# Side-chain substitutions in a minibinder against a Spo0A homolog

A phenylalanine on one of the target's helices marks this binding site, with glutamines, valines, a histidine and several charged residues around it. The target is a stage 0 sporulation protein A homolog from Eubacteriales, possibly one domain of it, and the binder is a helical protein of 64 residues.

Target sequence: MYGLRILLADPDPHSRKNLKGILGRAGHQVFAEAGDGRIAAQLAFNRQPDMVILDVNLPVRDGLEVARVLEEHRVAPVLLLIGGDYWEVLERAKEAGVYGCLVKPVSEATIIPEVEIAWTNFQRIRRLEEENRELRETLETRKLVEKAKGILMEKRGITEGEAYQFMRKLSMDRCTSLGRIAKAVLRGEVM

Starting binder: SDEDEDFELFLGLLYAFARRNGVTEEEVRDDPELYDEFFEAARRLFGDDELVRRFRRRLERFFQ

Predicted starting complex, target first:
């Protein structure tokens, strides 16, 4: 039922109309269109599309630079549309980190599978990155709390349990995380 | 104007950059390393150091 919300950026309005029809029949929504790279980037930053399909040859702002920035900041997965000189562009496209490239002219048989696969891979990578971040935060917090407890035990002459309860109470009193309190102890910002 | 439209794009980049780093736009301003990193990204997007310097001055007035 719900398809992807797609930003389609192509300077040729006939190409946009054709692709919009293809994507719509597949259940995706082209909710926004752009004829140049400035508008494409602006819409991507501000409207948070699920995917950006982007002609490499956009006027005003270079399509490859827009793609690179969107990928670098994890705004949305990018599929590039490339013309006949694709061999020269392909290396730059790989460096931009896009999720796929399609050589014009584009058919339903080529674009729809690419869209579906790119989305699936993007979601998988996002989930893995989120899980990795959460695991790293958990480990870092545990390390910081242990170090901070040691400092409090030495400075205040208290037990480990008392140091922990001191930090926990301060966390509650300041409405902040135990990890932030541990960092403050380590920086000497807590008596 | 074209420069005003580019400034809105510059602000959109700041928003995306802040989200990527898990911080607010104000926190980017207040962290010198993040601030410098943001301007490197802006220079890559616009390809015009003088334009980005003008945008930096506009942004700093905006934060006041």
């Amino acid at each position: 039922m719900y398809g992807l919300r797609i930003l389609l950026a192509d300077p040729d309005p006939h190409s946009r109309k054709n692709l919009k029809g293809i994507l719509g029949r597949a259940g995706h929504q082209v909710f926004a269109e752009a004829g140049d790279g400035r508008i494409a980037a602006q819409l991507a930053f501000n409207r948070q599309p699920d995917m950006v399909i982007l002609d490499v040859n956009l006027p005003v702002r270079d399509g490859l630079e827009v793609a690179r920035v969107l990928e670098e900041h994890r705004v949305a997965p990018v599929l590039l549309l490339i013309g006949g000189d694709y061999w020269e562009v392909l290396e730059r496209a790989k460096e931009a980190g896009v999720y796929g490239c399609l050589v014009k002219p584009v058919s339903e048989a080529t674009i729809i599978p690419e869209v579906e696969i790119a989305w699936t891979n993007f979601q998988r990578i996002r989930r893995l990155e989120e899980e990795n971040r959460e695991l790293r935060e958990t480990l870092e917090t545990r390390k910081l709390v242990e170090k901070a407890k040691g400092i409090l035990m030495e400075k205040r002459g208290i037990t480990e349990g008392e140091a922990y309860q001191f930090m926990r109470k301060l966390s509650m009193d300041r409405c902040t995380s135990l990890g932030r309190i541990a960092k403050a102890v380590l920086r000497g910002e807590v008596m | 104007s074209d420069e005003d439209e580019d400034f809105e794009l510059f602000l959109g980049l700041l928003y995306a950059f802040a989200r990527r780093n898990g911080v607010t736009e104000e926190e980017v301003r207040d962290d010198p390393e993040l601030y410098d990193e943001f301007f490197e990204a802006a220079r890559r997007l616009f390809g015009d150091d003088e334009l980005v310097r003008r945008f930096r001055r506009r942004l700093e007035r905006f934060f006041q």

Structures and outcomes alike came from computation, with nothing measured in an assay.

At the start, the binder's first helix placed Asp2, Glu5 and Asp6 against target Arg38, and Leu9, Leu13 and Ala16 against target Phe45. Further along, binder Phe17 and Arg20 reached target His73, while the third helix met target Arg61, Val69 and Glu72. Each mutant was built on the working design, the best so far, and compared with it.

## 1. R20Y

R20Y came out far behind in the prediction. Binder Arg20, in the first helix, had hydrogen-bonded to the backbone of target Glu72 and rested against His73 and Arg74. Tyrosine removed a positive charge near Arg74, but its rigid ring may not have fitted these surroundings. The mutant had no reliable pose to check this against.

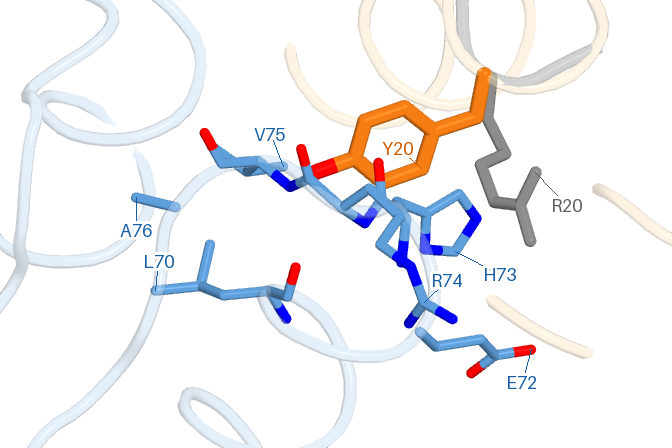
R20Y laid onto the earlier pose near target Glu72, His73 and Arg74, with the old side chain gray, the new one orange and target residues blue. These views use one predicted model apiece and draw its polar contacts as dashes; the text follows the consensus of the predictions, so the two can differ.

## 2. R19T

With R19T, computed binding went down. Binder Arg19 had lain against Gln48 in a target loop. Threonine is shorter and less suited to a helix, either of which could have mattered, though the new pose was uncertain.

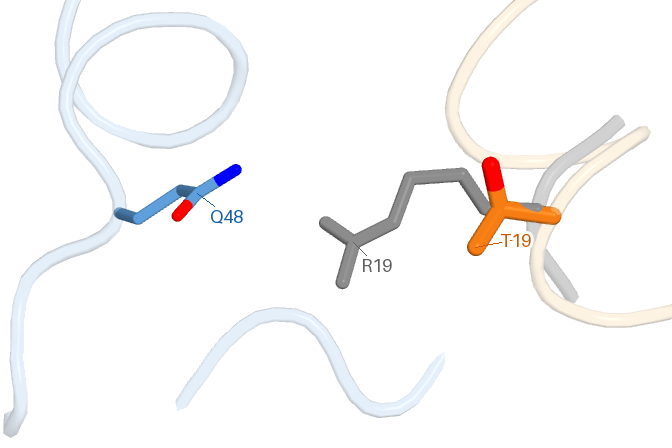
R19T beside target Gln48.

## 3. F17V

The F17V mutant was predicted to bind more tightly and became the working design. Valine kept the contact with target His73, and the smaller side chain perhaps let the binder settle differently. Binder Arg19 gained a hydrogen bond to the backbone of target Phe45, and binder Leu45 traded target Val69 for Phe45 and Val66. Binder Tyr15 lost its hydrogen bond to target Gln48.

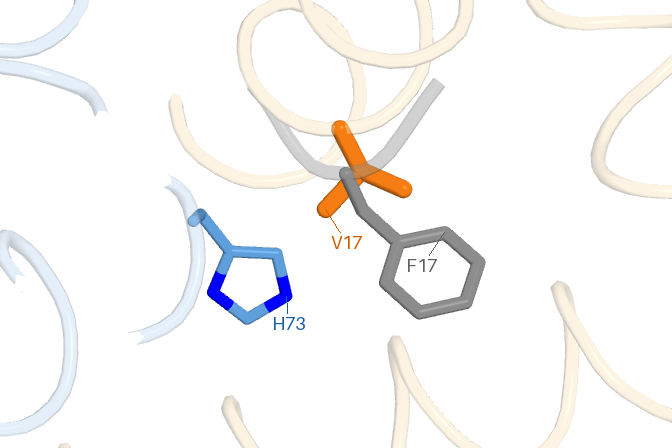
F17V beside target His73.

## 4. L9R/R19A/R44I/L51G

L9R/R19A/R44I/L51G ranked far lower, with no dependable pose. Binder Leu9 had nestled among target Arg38, Ala41, Gln42 and Phe45, an awkward place for another positive charge. The mutant also gave up the side chain of binder Arg19, which had touched target Gln48, and the salt bridge from binder Arg44 to target Glu72. Binder Leu51, in the fourth helix, had no consistent target contact. The blame could not be apportioned.

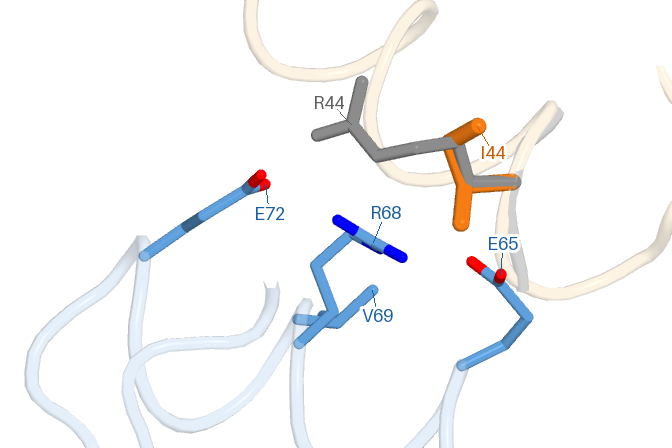
R44I laid onto the earlier pose near target Glu65, Arg68, Val69 and Glu72.

## 5. E5P/L9F/R20K/L51M

E5P/L9F/R20K/L51M was expected to be a much weaker binder, and its placement was unresolved. Proline removed the salt bridge from binder Glu5 to target Arg38 and may have distorted the first helix, while phenylalanine added bulk at position 9. Lysine kept the charge of binder Arg20, by then paired with target Glu129. No substitution's effect was isolated.

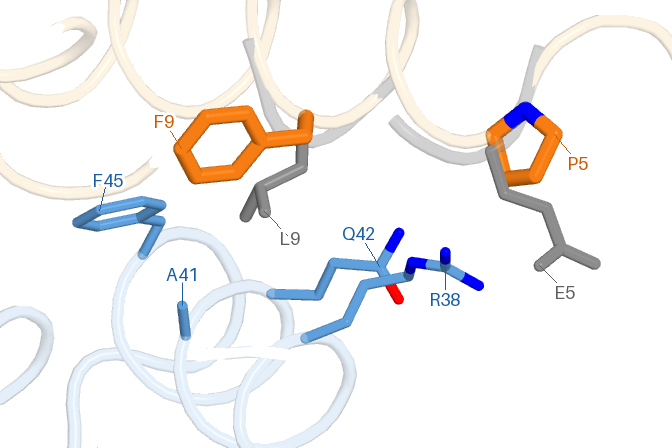
L9F and E5P laid onto the earlier pose near target Arg38, Ala41, Gln42 and Phe45.

## 6. D2Y

D2Y was predicted to bind more weakly. Tyrosine still leaned on target Arg38, but the salt bridge made by binder Asp2 was gone, suggesting that charge was worth more than packing here. The backbone hydrogen bond from binder Phe46 to target Arg61 also disappeared.

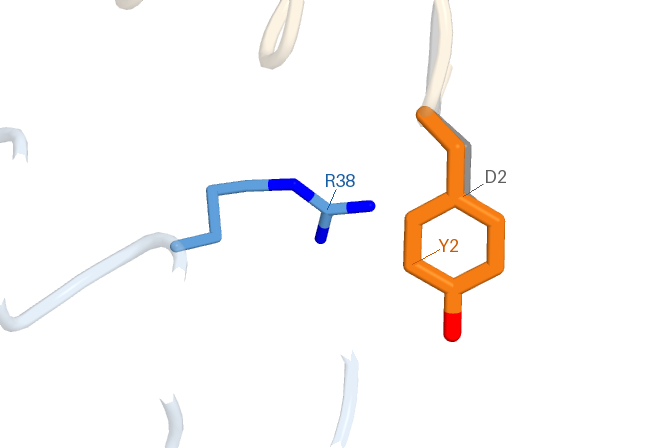
D2Y beside target Arg38.

## 7. A41L

Computed binding fell sharply with A41L. Binder Ala41, in the third helix, had only grazed target Val69 and His73. The gap was probably too narrow for leucine, although no trustworthy pose emerged to show a clash.

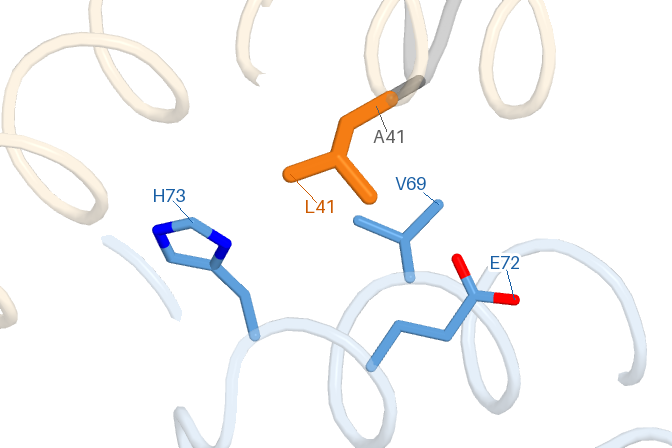
A41L near target Val69, Glu72 and His73.

## 8. L9F

On its own, L9F ranked far lower and left the pose in doubt. Phenylalanine is hydrophobic like leucine, so the likely problem was fitting a broad, flat ring among target Arg38, Ala41, Gln42 and Phe45. This substitution alone could have accounted for the result of mutant 5.

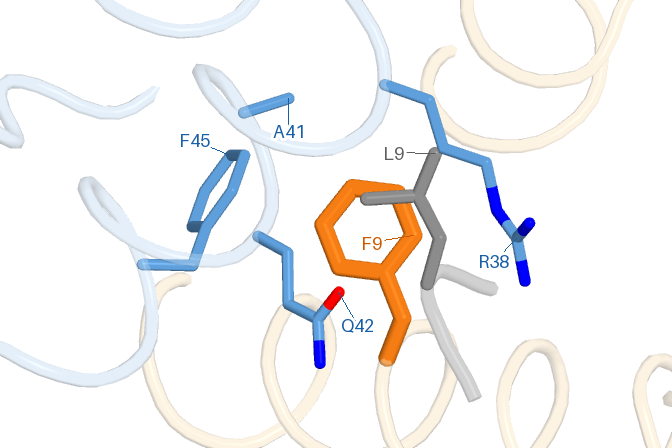
L9F among target Arg38, Ala41, Gln42 and Phe45.

## 9. D2E

D2E came out about level in the prediction and was not carried forward. Glutamate preserved the salt bridge to target Arg38. Binder Phe46 again lost its backbone hydrogen bond to target Arg61, so the drop with D2Y more likely reflected the missing charge.

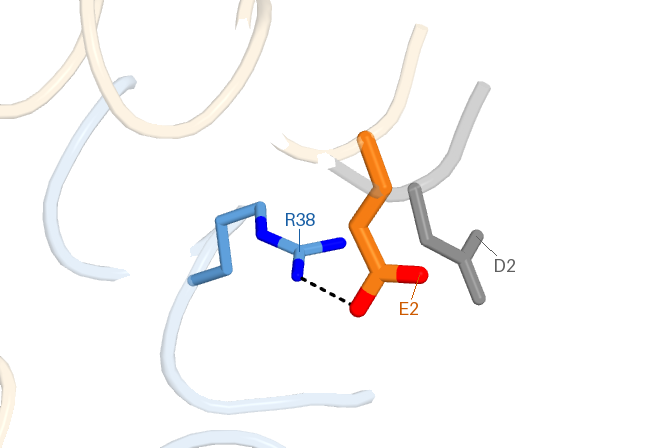
D2E beside target Arg38.

## 10. E5I/L9V/R44A/F46H

The E5I/L9V/R44A/F46H mutant was predicted to bind far more weakly and could not be placed reliably. It removed the charges that paired binder Glu5 with target Arg38 and binder Arg44 with target Glu72. It also shortened binder Leu9 and replaced the Phe46 ring that had lain against target Arg61. Any of these might have contributed.

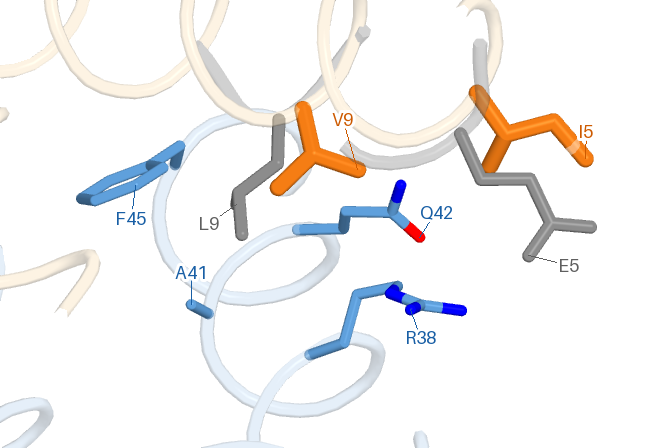
L9V and E5I laid onto the earlier pose near target Arg38, Ala41, Gln42 and Phe45.

## 11. D6V

D6V sent computed binding steeply down. Binder Asp6 had formed salt bridges with both target Arg38 and Arg61. The new pose was uncertain, but valine offers no charge to either arginine, which plausibly explained the loss.

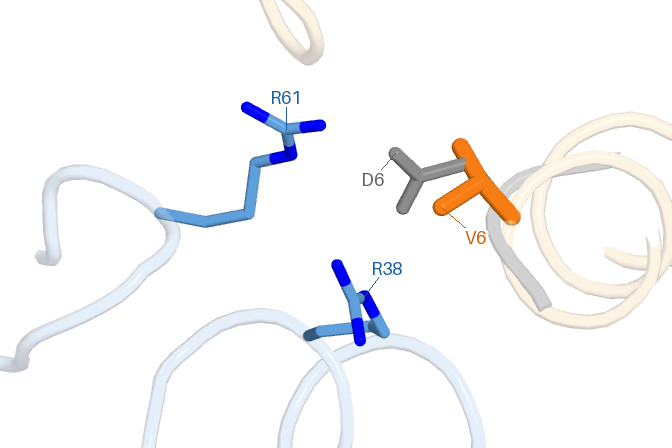
D6V laid onto the earlier pose near target Arg38 and Arg61.

## 12. D2Y/D6W/V17N/A41H

D2Y/D6W/V17N/A41H finished far behind in the prediction, without a convincing pose. It stripped away both aspartates facing target Arg38, put a polar group where binder Val17 had touched target His73, and enlarged binder Ala41. Earlier single substitutions made positions 2, 6 and 41 all suspects.

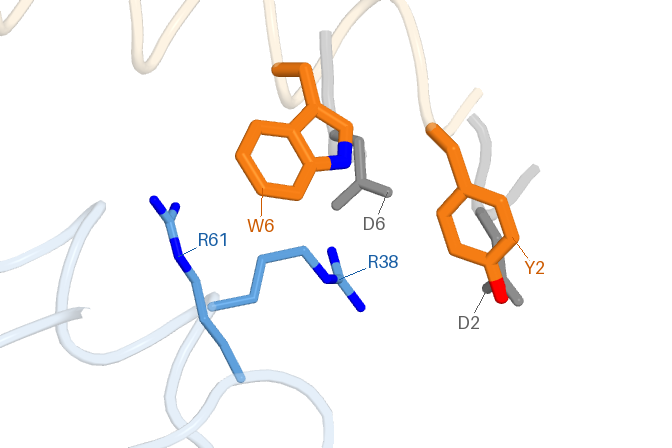
D6W and D2Y near target Arg38 and Arg61.

## 13. L45W

L45W was expected to be a far weaker binder. Leu45, in the binder's third helix, had sat against target Phe45 and Val66. Tryptophan's double ring may have been too large for that hydrophobic space, but the prediction settled on no clear arrangement.

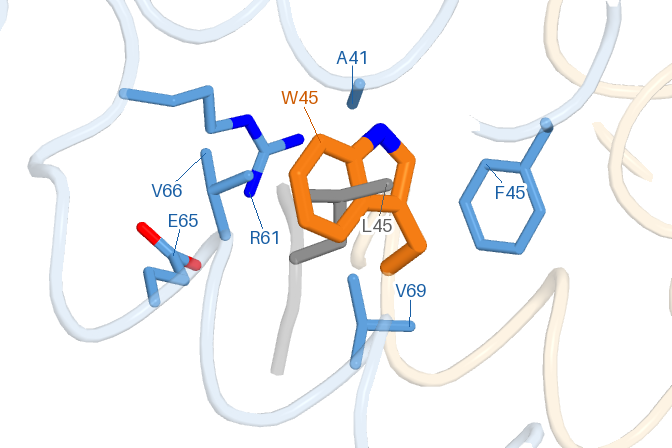
L45W near target Phe45, Arg61, Val66 and Val69.

## 14. D6L

D6L ranked much lower, with an unreliable pose. Leucine suits a helix better than valine does, yet fared similarly. That pointed to the loss of binder Asp6's negative charge beside target Arg38 and Arg61 as the common cause.

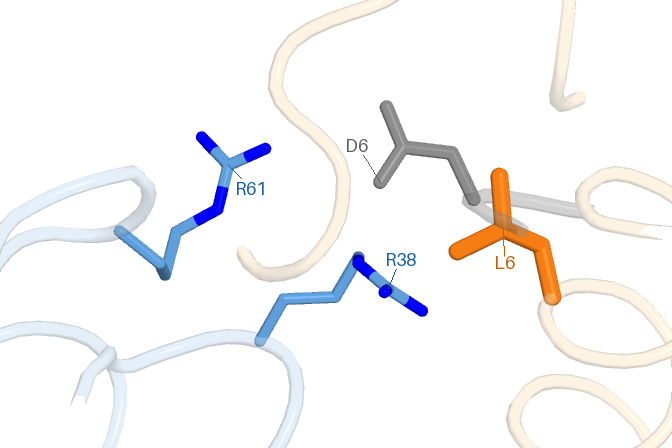
D6L near target Arg38 and Arg61.

## 15. R20Y

This time R20Y came out far ahead in the prediction and became the working design. Tyrosine lay against target His73 and Arg74, giving up the salt bridge to Glu129 but ending the like-charge pairing with Arg74. Binder Glu37 also gained a hydrogen bond to target His73.

The only difference from mutant 1 was valine at binder position 17. Positions 17 and 20 lie about a helical turn apart and both touched target His73, so removing one ring may have made room for another. A substitution's value can depend on its neighbors.

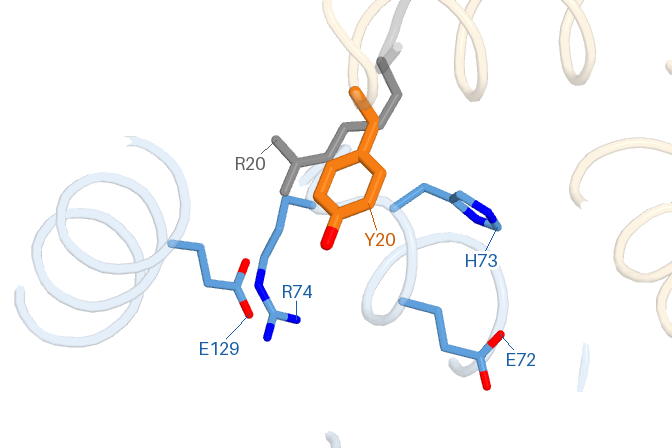
R20Y near target Glu72, His73, Arg74 and Glu129.

## 16. E25I

With E25I, computed binding dropped a long way. Neither residue at this position in the binder's second helix touched the target consistently. Binder Glu37 lost its hydrogen bond to target His73, but the contacts did not explain so large a change.

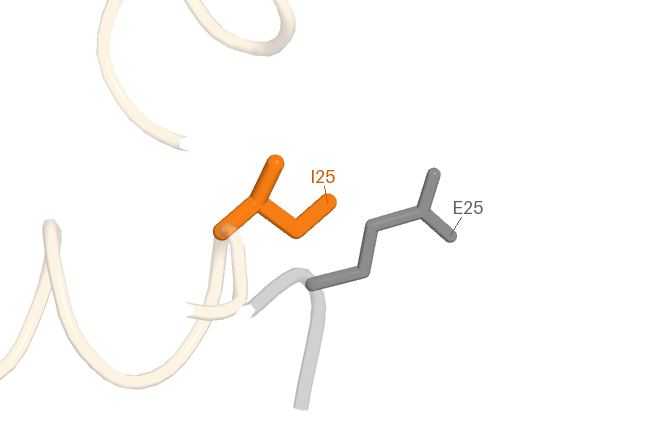
E25I, with the old binder laid onto the new pose and no target residue close enough to draw.

## 17. Y35M/A41S/L45F/F62Y

Y35M/A41S/L45F/F62Y was expected to be a stronger binder and was kept. Binder Ser41, barely larger than alanine, hydrogen-bonded to target Glu72 and His73. Binder Phe45 kept leucine's contacts with target Val66 and Val69, lost the one with target Phe45, and reached Arg61 and Glu65, with a backbone hydrogen bond to Arg61.

Binder Tyr15 regained its hydrogen bond to target Gln48, while binder Glu37 lost its bond to His73 and binder Arg44 was no longer close to the like-charged target Arg68. Binder positions 35 and 62 made no lasting target contact. Ser41 and Phe45 were plausible contributors, but neither was tested alone.

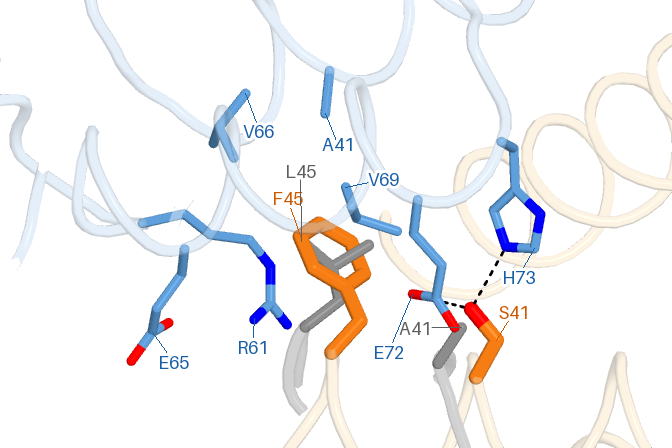
L45F and A41S near target Arg61, Glu65, Val66, Val69, Glu72 and His73.

## What the predictions favor

The best design overall carried F17V/R20Y/Y35M/A41S/L45F/F62Y. It ranked far higher than the start, with a confidently predicted interface.

Final binder: SDEDEDFELFLGLLYAVARYNGVTEEEVRDDPELMDEFFESARRFFGDDELVRRFRRRLERYFQ

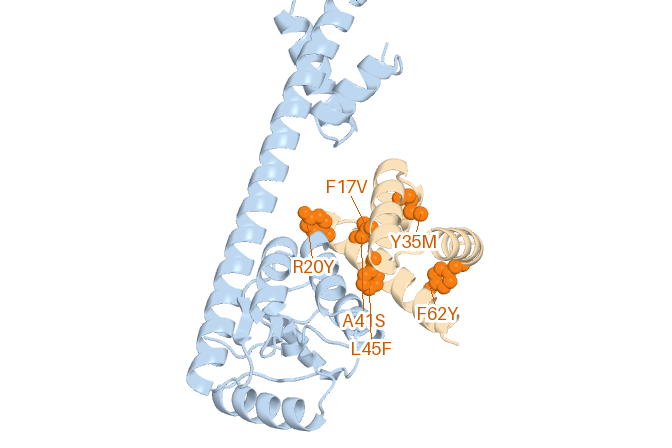
The final complex, with the target pale blue, the binder pale orange and side chains that differ from the start shown as orange spheres.

The predictions favor acidic residues facing target Arg38: aspartate or glutamate at binder position 2, with Glu5 and Asp6 retained. Around target Phe45, they favor keeping binder Leu9, flanked by Leu13 and Ala16, while binder Tyr15 and the long Arg19 engage target Gln48. Against target His73 and Arg74, they favor a compact valine at binder position 17 together with tyrosine at 20.

On the binder's third helix, the best-ranked combination offers a small hydrogen-bonding residue at 41, an arginine at 44 for target Glu72, and a single aromatic ring at 45 over target Val66 and Val69.

The predictions disfavor uncharged replacements at binder positions 2 and 6, phenylalanine at 9, threonine at 19, leucine at 41, tryptophan at 45, and Tyr20 alongside Phe17. They also disfavor isoleucine at 25, even though that position made no lasting contact with the target.